How does a small protein hold on to a surface that is mostly helical and crowded with charge? This site on an RNA polymerase sigma factor from Planococcaceae mixes aspartates and glutamates with a few basic residues and patches of leucine, isoleucine and methionine. Our binder, a nanobody, has to make contacts that repay the cost of stripping water from all of it.

The target sequence: MDTQETVAQWYDDYGEAIFTYILMMVKDYQHAEDLTQETFVKAYRKHDTFLHQSSIKTWLFSIAQNTTKDYLRKKNPLQHYLDLSLNDRDLAPLPHQLMEMNEREVVLIHTLQKLKPSYRQVIVLRKLKEFSTKETAEVLGWSDSKVKSTLQRGLQELKYKLIEGGFRYEAII

The starting nanobody: QVQLVESGGALVQPGGSLRLSCAASGFTISRSEVRWYRQAPGKEREWVAGMVPKSGRASYEDSVKGRFTISRDDARNTVYLQMNSLKPEDTAVYYCNVLRIISYWGQGTQVTVSS

Co-folded model of the target and the binder:
Amino acid sequence: MDTQETVAQWYDDYGEAIFTYILMMVKDYQHAEDLTQETFVKAYRKHDTFLHQSSIKTWLFSIAQNTTKDYLRKKNPLQHYLDLSLNDRDLAPLPHQLMEMNEREVVLIHTLQKLKPSYRQVIVLRKLKEFSTKETAEVLGWSDSKVKSTLQRGLQELKYKLIEGGFRYEAII
Amino acid sequence: QVQLVESGGALVQPGGSLRLSCAASGFTISRSEVRWYRQAPGKEREWVAGMVPKSGRASYEDSVKGRFTISRDDARNTVYLQMNSLKPEDTAVYYCNVLRIISYWGQGTQVTVSS
């Protein structure tokens, strides 16, 4: 199987998971689509440098994380104004997971979006995507101890925000 | 409401076979990553097998490759784990896991392999 076929298979297998992760971080459908495509373009270019010391999924998520971080650092104000003018496009097609969200999932997503990025990232990877501590450390470029401590503080803040919103943590997560 | 209900756990002899089922409700199983985990007494829960959404490509933990097969029946909204050539070390509670927006777990089904 050549490189193009291999990366196409990765997109089929992991593209939706990568997209939903990025969407949680950038909160904009079109930007999340663009960053997902960029992630797989980078995966194609970096194919030869993959050392197989982690799973393909973990490696792809690390590329997605770095791509998203670079985007967020640069911010494009003109793009944000265009997106605001298209607010009625929130009816645009979404992955089936997002279209089938129940009230519990909606509450969790909205509450996660109130957290600072480091808490949101580690909670999504560890608790929503079920990455191990080691895998999460690889994706974020952190030590295992930083993952553990940041997750602990992030979950405490999430619990506080849920209670503040009138919900019980155990009923949501 | 999202629910996962595992069934099919039993006592079997070494070398035997067993099929576990995980019936899902409240969402479409084929659009989610599904996994099987197991937990032996006194041990941490460990990943056994997984299946990606849509295409259904499967992956397995090394100790079960060639013996276990994960599969999905989209019409019944159910995922299965076919377990062949069972060994005593396969004894555990088996859990179905689904990765949606959040992670969902069933309550587990007991598999015991002993002579």

Structures and outcomes here are computed rather than measured, so every verdict on binding is a prediction from a modeled interface. Residues are numbered sequentially along each chain, not by an antibody scheme.

At the start, the binder's CDR3 lies against the target's E105, L128 and E130. CDR2 meets the target's D13, and E33 in CDR1 pairs with the target's K57. This is our first running best, and each design builds on the running best of the moment.

Once S32N/N97D is made, the binder is predicted to grip far more loosely than the running best does. The binder's S32 in CDR1 and N97 in CDR3 only graze the target's Q97 and E130, respectively, and the variant has no reliable placement. A new carboxylate near E130 may be repelled, though either substitution could be responsible. Both are dropped.

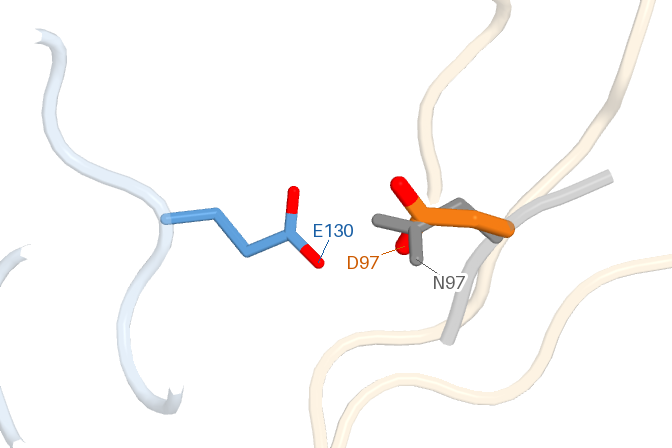
N97D beside the target's E130, with the old side chain in gray, the new one in orange and target residues in blue. Dashes in these pictures mark polar contacts in a single prediction; the discussion ignores those that don't recur across predictions.

Here's the takeaway for V34L/L99N/I102R: predicted binding improves. In CDR3, L99 rests against the target's K129 and E130, whereas N99 hydrogen-bonds to the backbone of the target's L128. R102 gives up the isoleucine's packing against the target's E105, L108 and L128, reaching instead to the backbone of I172 and I173 at the target's C-terminal end. Both new side chains are hydrogen-bond donors, which plausibly suits exposed backbone. Position 34 in CDR1 makes no lasting contact either way, while the binder's R35 gains a salt bridge to the target's E130. The trio becomes the running best.

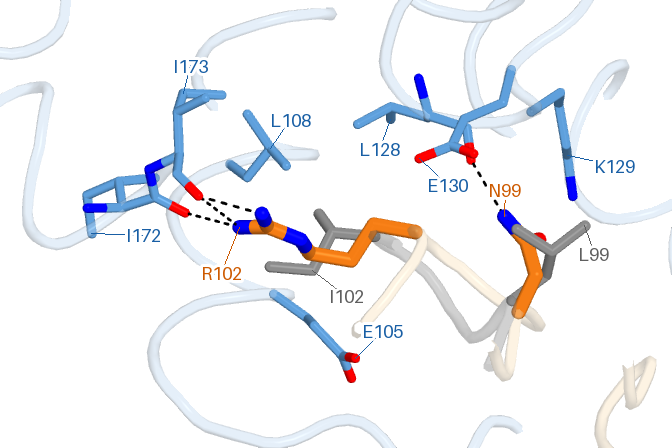
I102R and L99N with target residues including L128, E130, I172 and I173.

R100F/R102L seems to diminish predicted affinity sharply. In CDR3, F100 leans on the target's E16 but cannot replace the arginine's hydrogen bond to the backbone of the target's E100. L102 returns to the patch that isoleucine occupied, abandoning the target's I172 and I173. Trading polar bonds and positive charge for greasy contact looks like a poor bargain on this acidic surface, and the arginines stay.

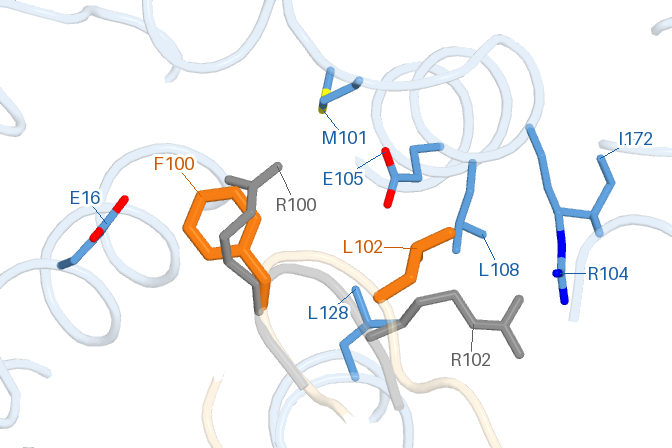
R100F and R102L with target residues including E16, E105, L108, L128 and I172.

Once R57N/I101H/S103L is made, the modeled grip is far looser, and the binder has no convincing pose. In the running best, R57 in CDR2 forms a salt bridge with the target's D13. In CDR3, I101 nestles among the target's T20, M101, E105 and I109, and S103 hydrogen-bonds to the target's E130. Histidine may be too polar for that niche, and leucine has no hydroxyl to offer, but the three effects cannot be separated. None is kept.

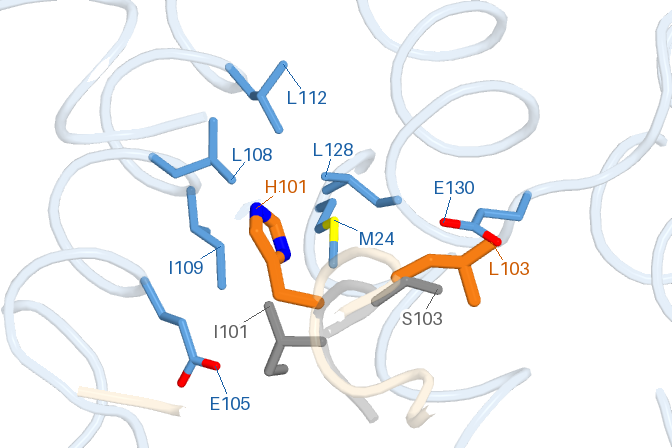
I101H and S103L laid onto the earlier design's pose, with target residues including E105, I109 and E130.

The takeaway for E33D/R57L is that predicted binding deteriorates. The binder's shorter D33 still pairs with the target's K57. Its L57, however, loses the arginine's contacts with the target's Q9 and D13 and finds no replacement. That lost charge pair is the likelier cause, and the running best stands.

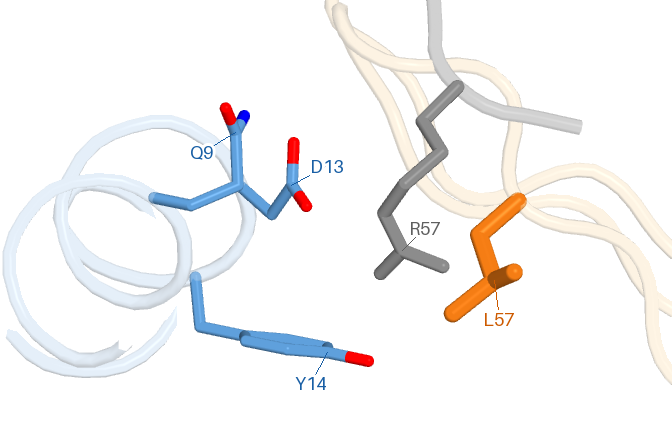
R57L near the target's Q9, D13 and Y14.

E33L/R100L appears to cut computed affinity severely, leaving no trustworthy pose. The binder's E33 had paired with the target's K57, and its R100 had bonded to the backbone of the target's E100. A leucine side chain can do neither job, which may explain the result. The pair is discarded.

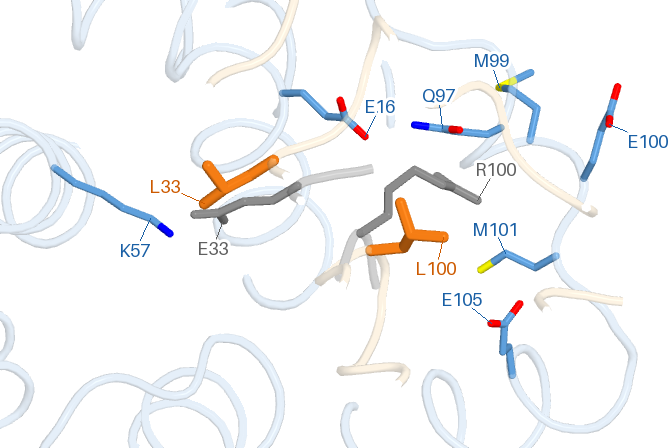
R100L and E33L with target residues including K57 and E100.

With R57V/R100D, the binder is expected to hold on more loosely than the running best. Its V57, like leucine earlier, loses touch with the target's Q9 and D13. Its D100 keeps a main-chain hydrogen bond to the target's K129 but loses the bond to the backbone of the target's E100. Removing two positive charges and adding a negative one probably sits badly among so many carboxylates, and neither substitution is kept.

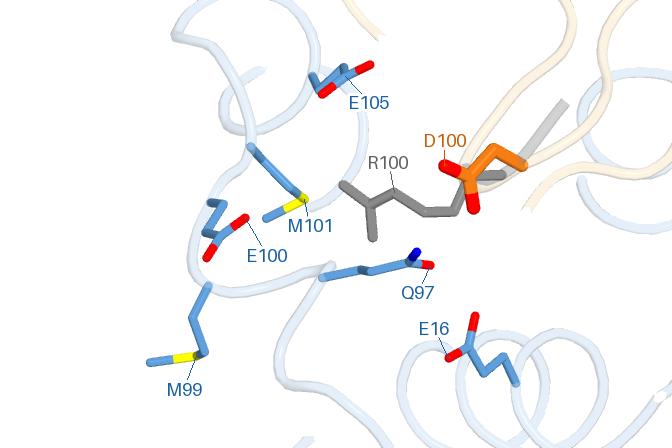
R100D with target residues including E16, E100 and E105.

For S30R/K54R, the prediction is that binding improves. In CDR1, S30 has no stable partner, but R30 forms a salt bridge with the target's E100. In CDR2, K54 only brushes the target's D12 and E16, while R54 lies against D12 and pairs with E16. Arginine's long reach and broad charged tip seem well matched to these acids. The binder's R31 and P53 also settle against E16, and this becomes the running best.

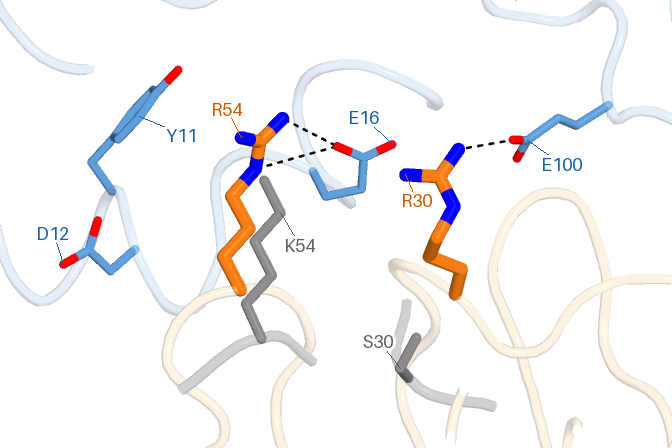
K54R and S30R with the target's Y11, D12, E16 and E100.

V52A/S103N seems to leave predicted affinity intact. In CDR2, the smaller A52 shifts its contact from the target's D13 to D12, which also picks up bonds from the binder's S55 and R57. The binder's N103 swaps serine's hydrogen bond with the target's E130 for bonding to the backbone of the target's L128. Meanwhile, the binder's E33 loses its bridge to the target's K57. Gains and losses may cancel, and the running best is unchanged.

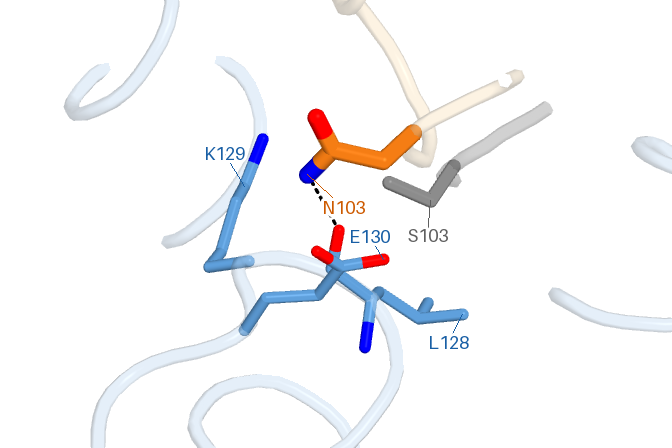
S103N beside the target's L128, K129 and E130.

Once V52A/A58G is made, the binder is predicted to grip more tightly. Its A52 again moves to the target's D12, with S55 and R57 bonding to the same aspartate, and this time the E33 salt bridge survives. Seeing the shift in both alanine designs suggests that a small side chain lets CDR2 reseat itself. The binder's position 58 has no steady contact before or after, so any help from glycine is probably indirect. This is the new running best.

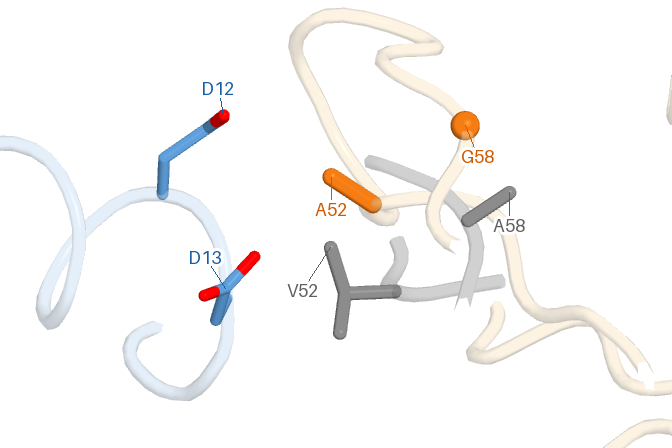
V52A and A58G with the target's D12 and D13.

Here's the takeaway for R35Y/A52K: modeled binding deteriorates. In CDR1, Y35 removes a positive charge from beside the target's K57, which sounds helpful, but it hardly reaches that lysine. The binder's K52 lies against the target's D13 and Y14 without forming a salt bridge, and neighboring P53 loses its hold on the target's D13 and E16. Bulk at position 52 may disturb the loop. Both substitutions are dropped.

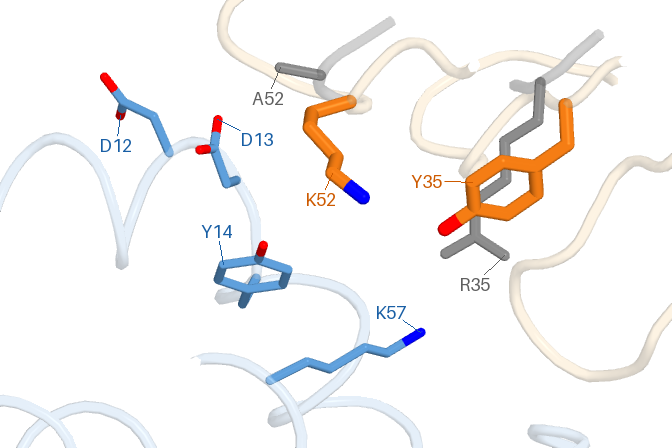
A52K and R35Y with the target's D12, D13, Y14 and K57.

T28Y/R31Y seems to diminish predicted affinity. In CDR1, Y28 presses against the target's E100, which threonine only skimmed. Y31 keeps the arginine's contact with the target's E16 but not its salt bridge. Aromatic rings may be poor partners for these glutamates, and neither is kept.

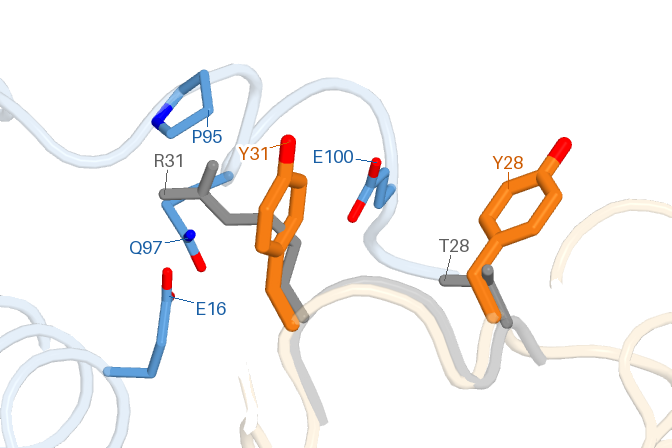
R31Y and T28Y with target residues including E16 and E100.

After R30I/P53G, the computed grip is looser than the running best's. The binder's I30 cannot form the salt bridge to the target's E100, and its G53 gives up proline's contact with the target's D13 and E16. The binder's S55 also loses its bond to the target's D12, perhaps because glycine loosens CDR2. The running best stands.

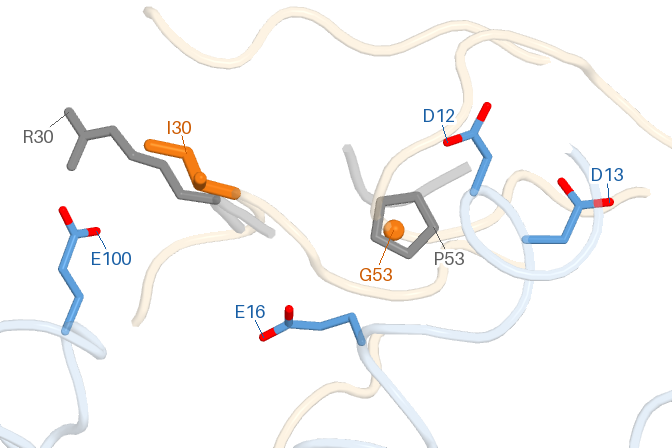
P53G and R30I with the target's D12, D13, E16 and E100.

The verdict on R100N/S103M is that predicted binding deteriorates. The binder's N100 retains main-chain bonds to the target's T20 and K129 but loses those to the backbone of the target's M99 and E100, probably because it is too short. The binder's M103 still touches the target's E130, without serine's hydrogen bond. Asparagine also lost that bond in a design that held steady, so position 100 is the stronger suspect. Neither substitution is kept.

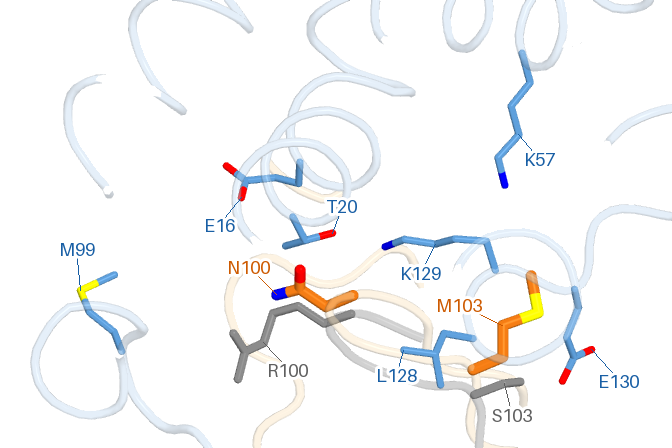
R100N and S103M with target residues including T20, M99, K129 and E130.

G26R/R31K appears to leave modeled affinity intact. In CDR1, position 26 bonds to the target's N102 through its main chain, which arginine can do as well as glycine. The binder's K31 stays against the target's E16 but loses the salt bridge. That bridge may be dispensable, so its loss alone need not explain the tyrosine result. The running best is unchanged.

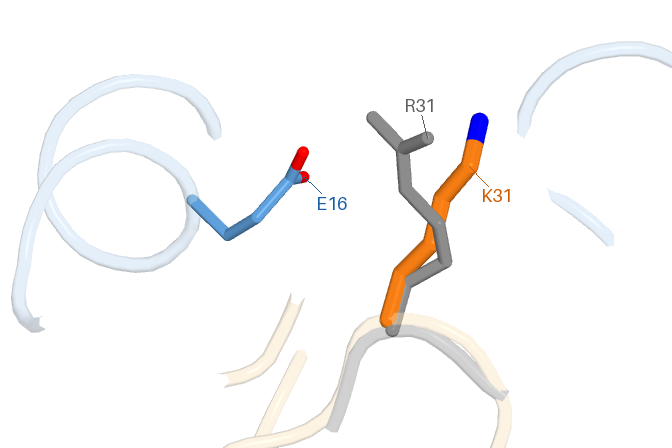
R31K beside the target's E16.

The best design overall carries S30R/V34L/V52A/K54R/A58G/L99N/I102R. It has a confidently modeled interface and is predicted to bind far better than the start.

Its sequence: QVQLVESGGALVQPGGSLRLSCAASGFTIRRSELRWYRQAPGKEREWVAGMAPRSGRGSYEDSVKGRFTISRDDARNTVYLQMNSLKPEDTAVYYCNVNRIRSYWGQGTQVTVSS

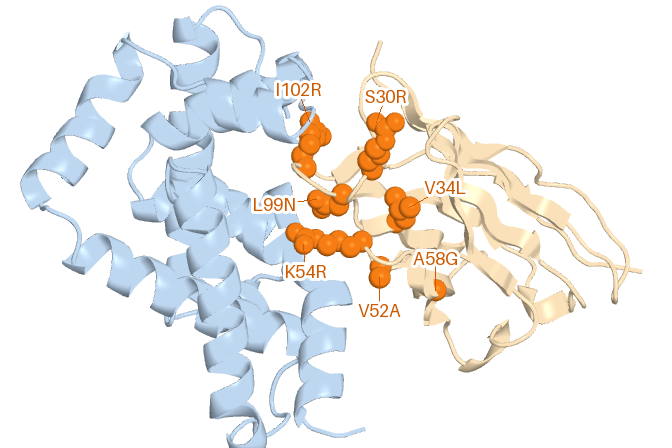
The whole final complex, with the target in pale blue, the binder in pale orange and side chains that differ from the start as orange spheres.

So what does this target want? The predictions favor arginines that reach its acids: binder R30 for the target's E100, R54 for E16, and R57 for D12 and D13. Binder position 31 appears to accept lysine too, and an acid at position 33 complements the target's K57. In CDR2, the favored arrangement is a small residue at 52, proline at 53 and serine at 55, close against the target's D12 and D13.

In CDR3, the predictions favor donors for the target's backbone: N99 for L128, R100 for M99 and E100, and R102 for I172 and I173. The binder's I101 supplies a hydrophobic anchor against the target's M101 and I109, while S103, Y104 and framework W105 hydrogen-bond to the target's E130 and E105.

Because substitutions came in groups, these single-position lessons are inferences. Still, the predictions argue against adding acids to CDR3, crowding position 52, or exchanging the contacting arginines for uncharged side chains. Every design that replaces the binder's R57 or R100 is predicted to bind worse.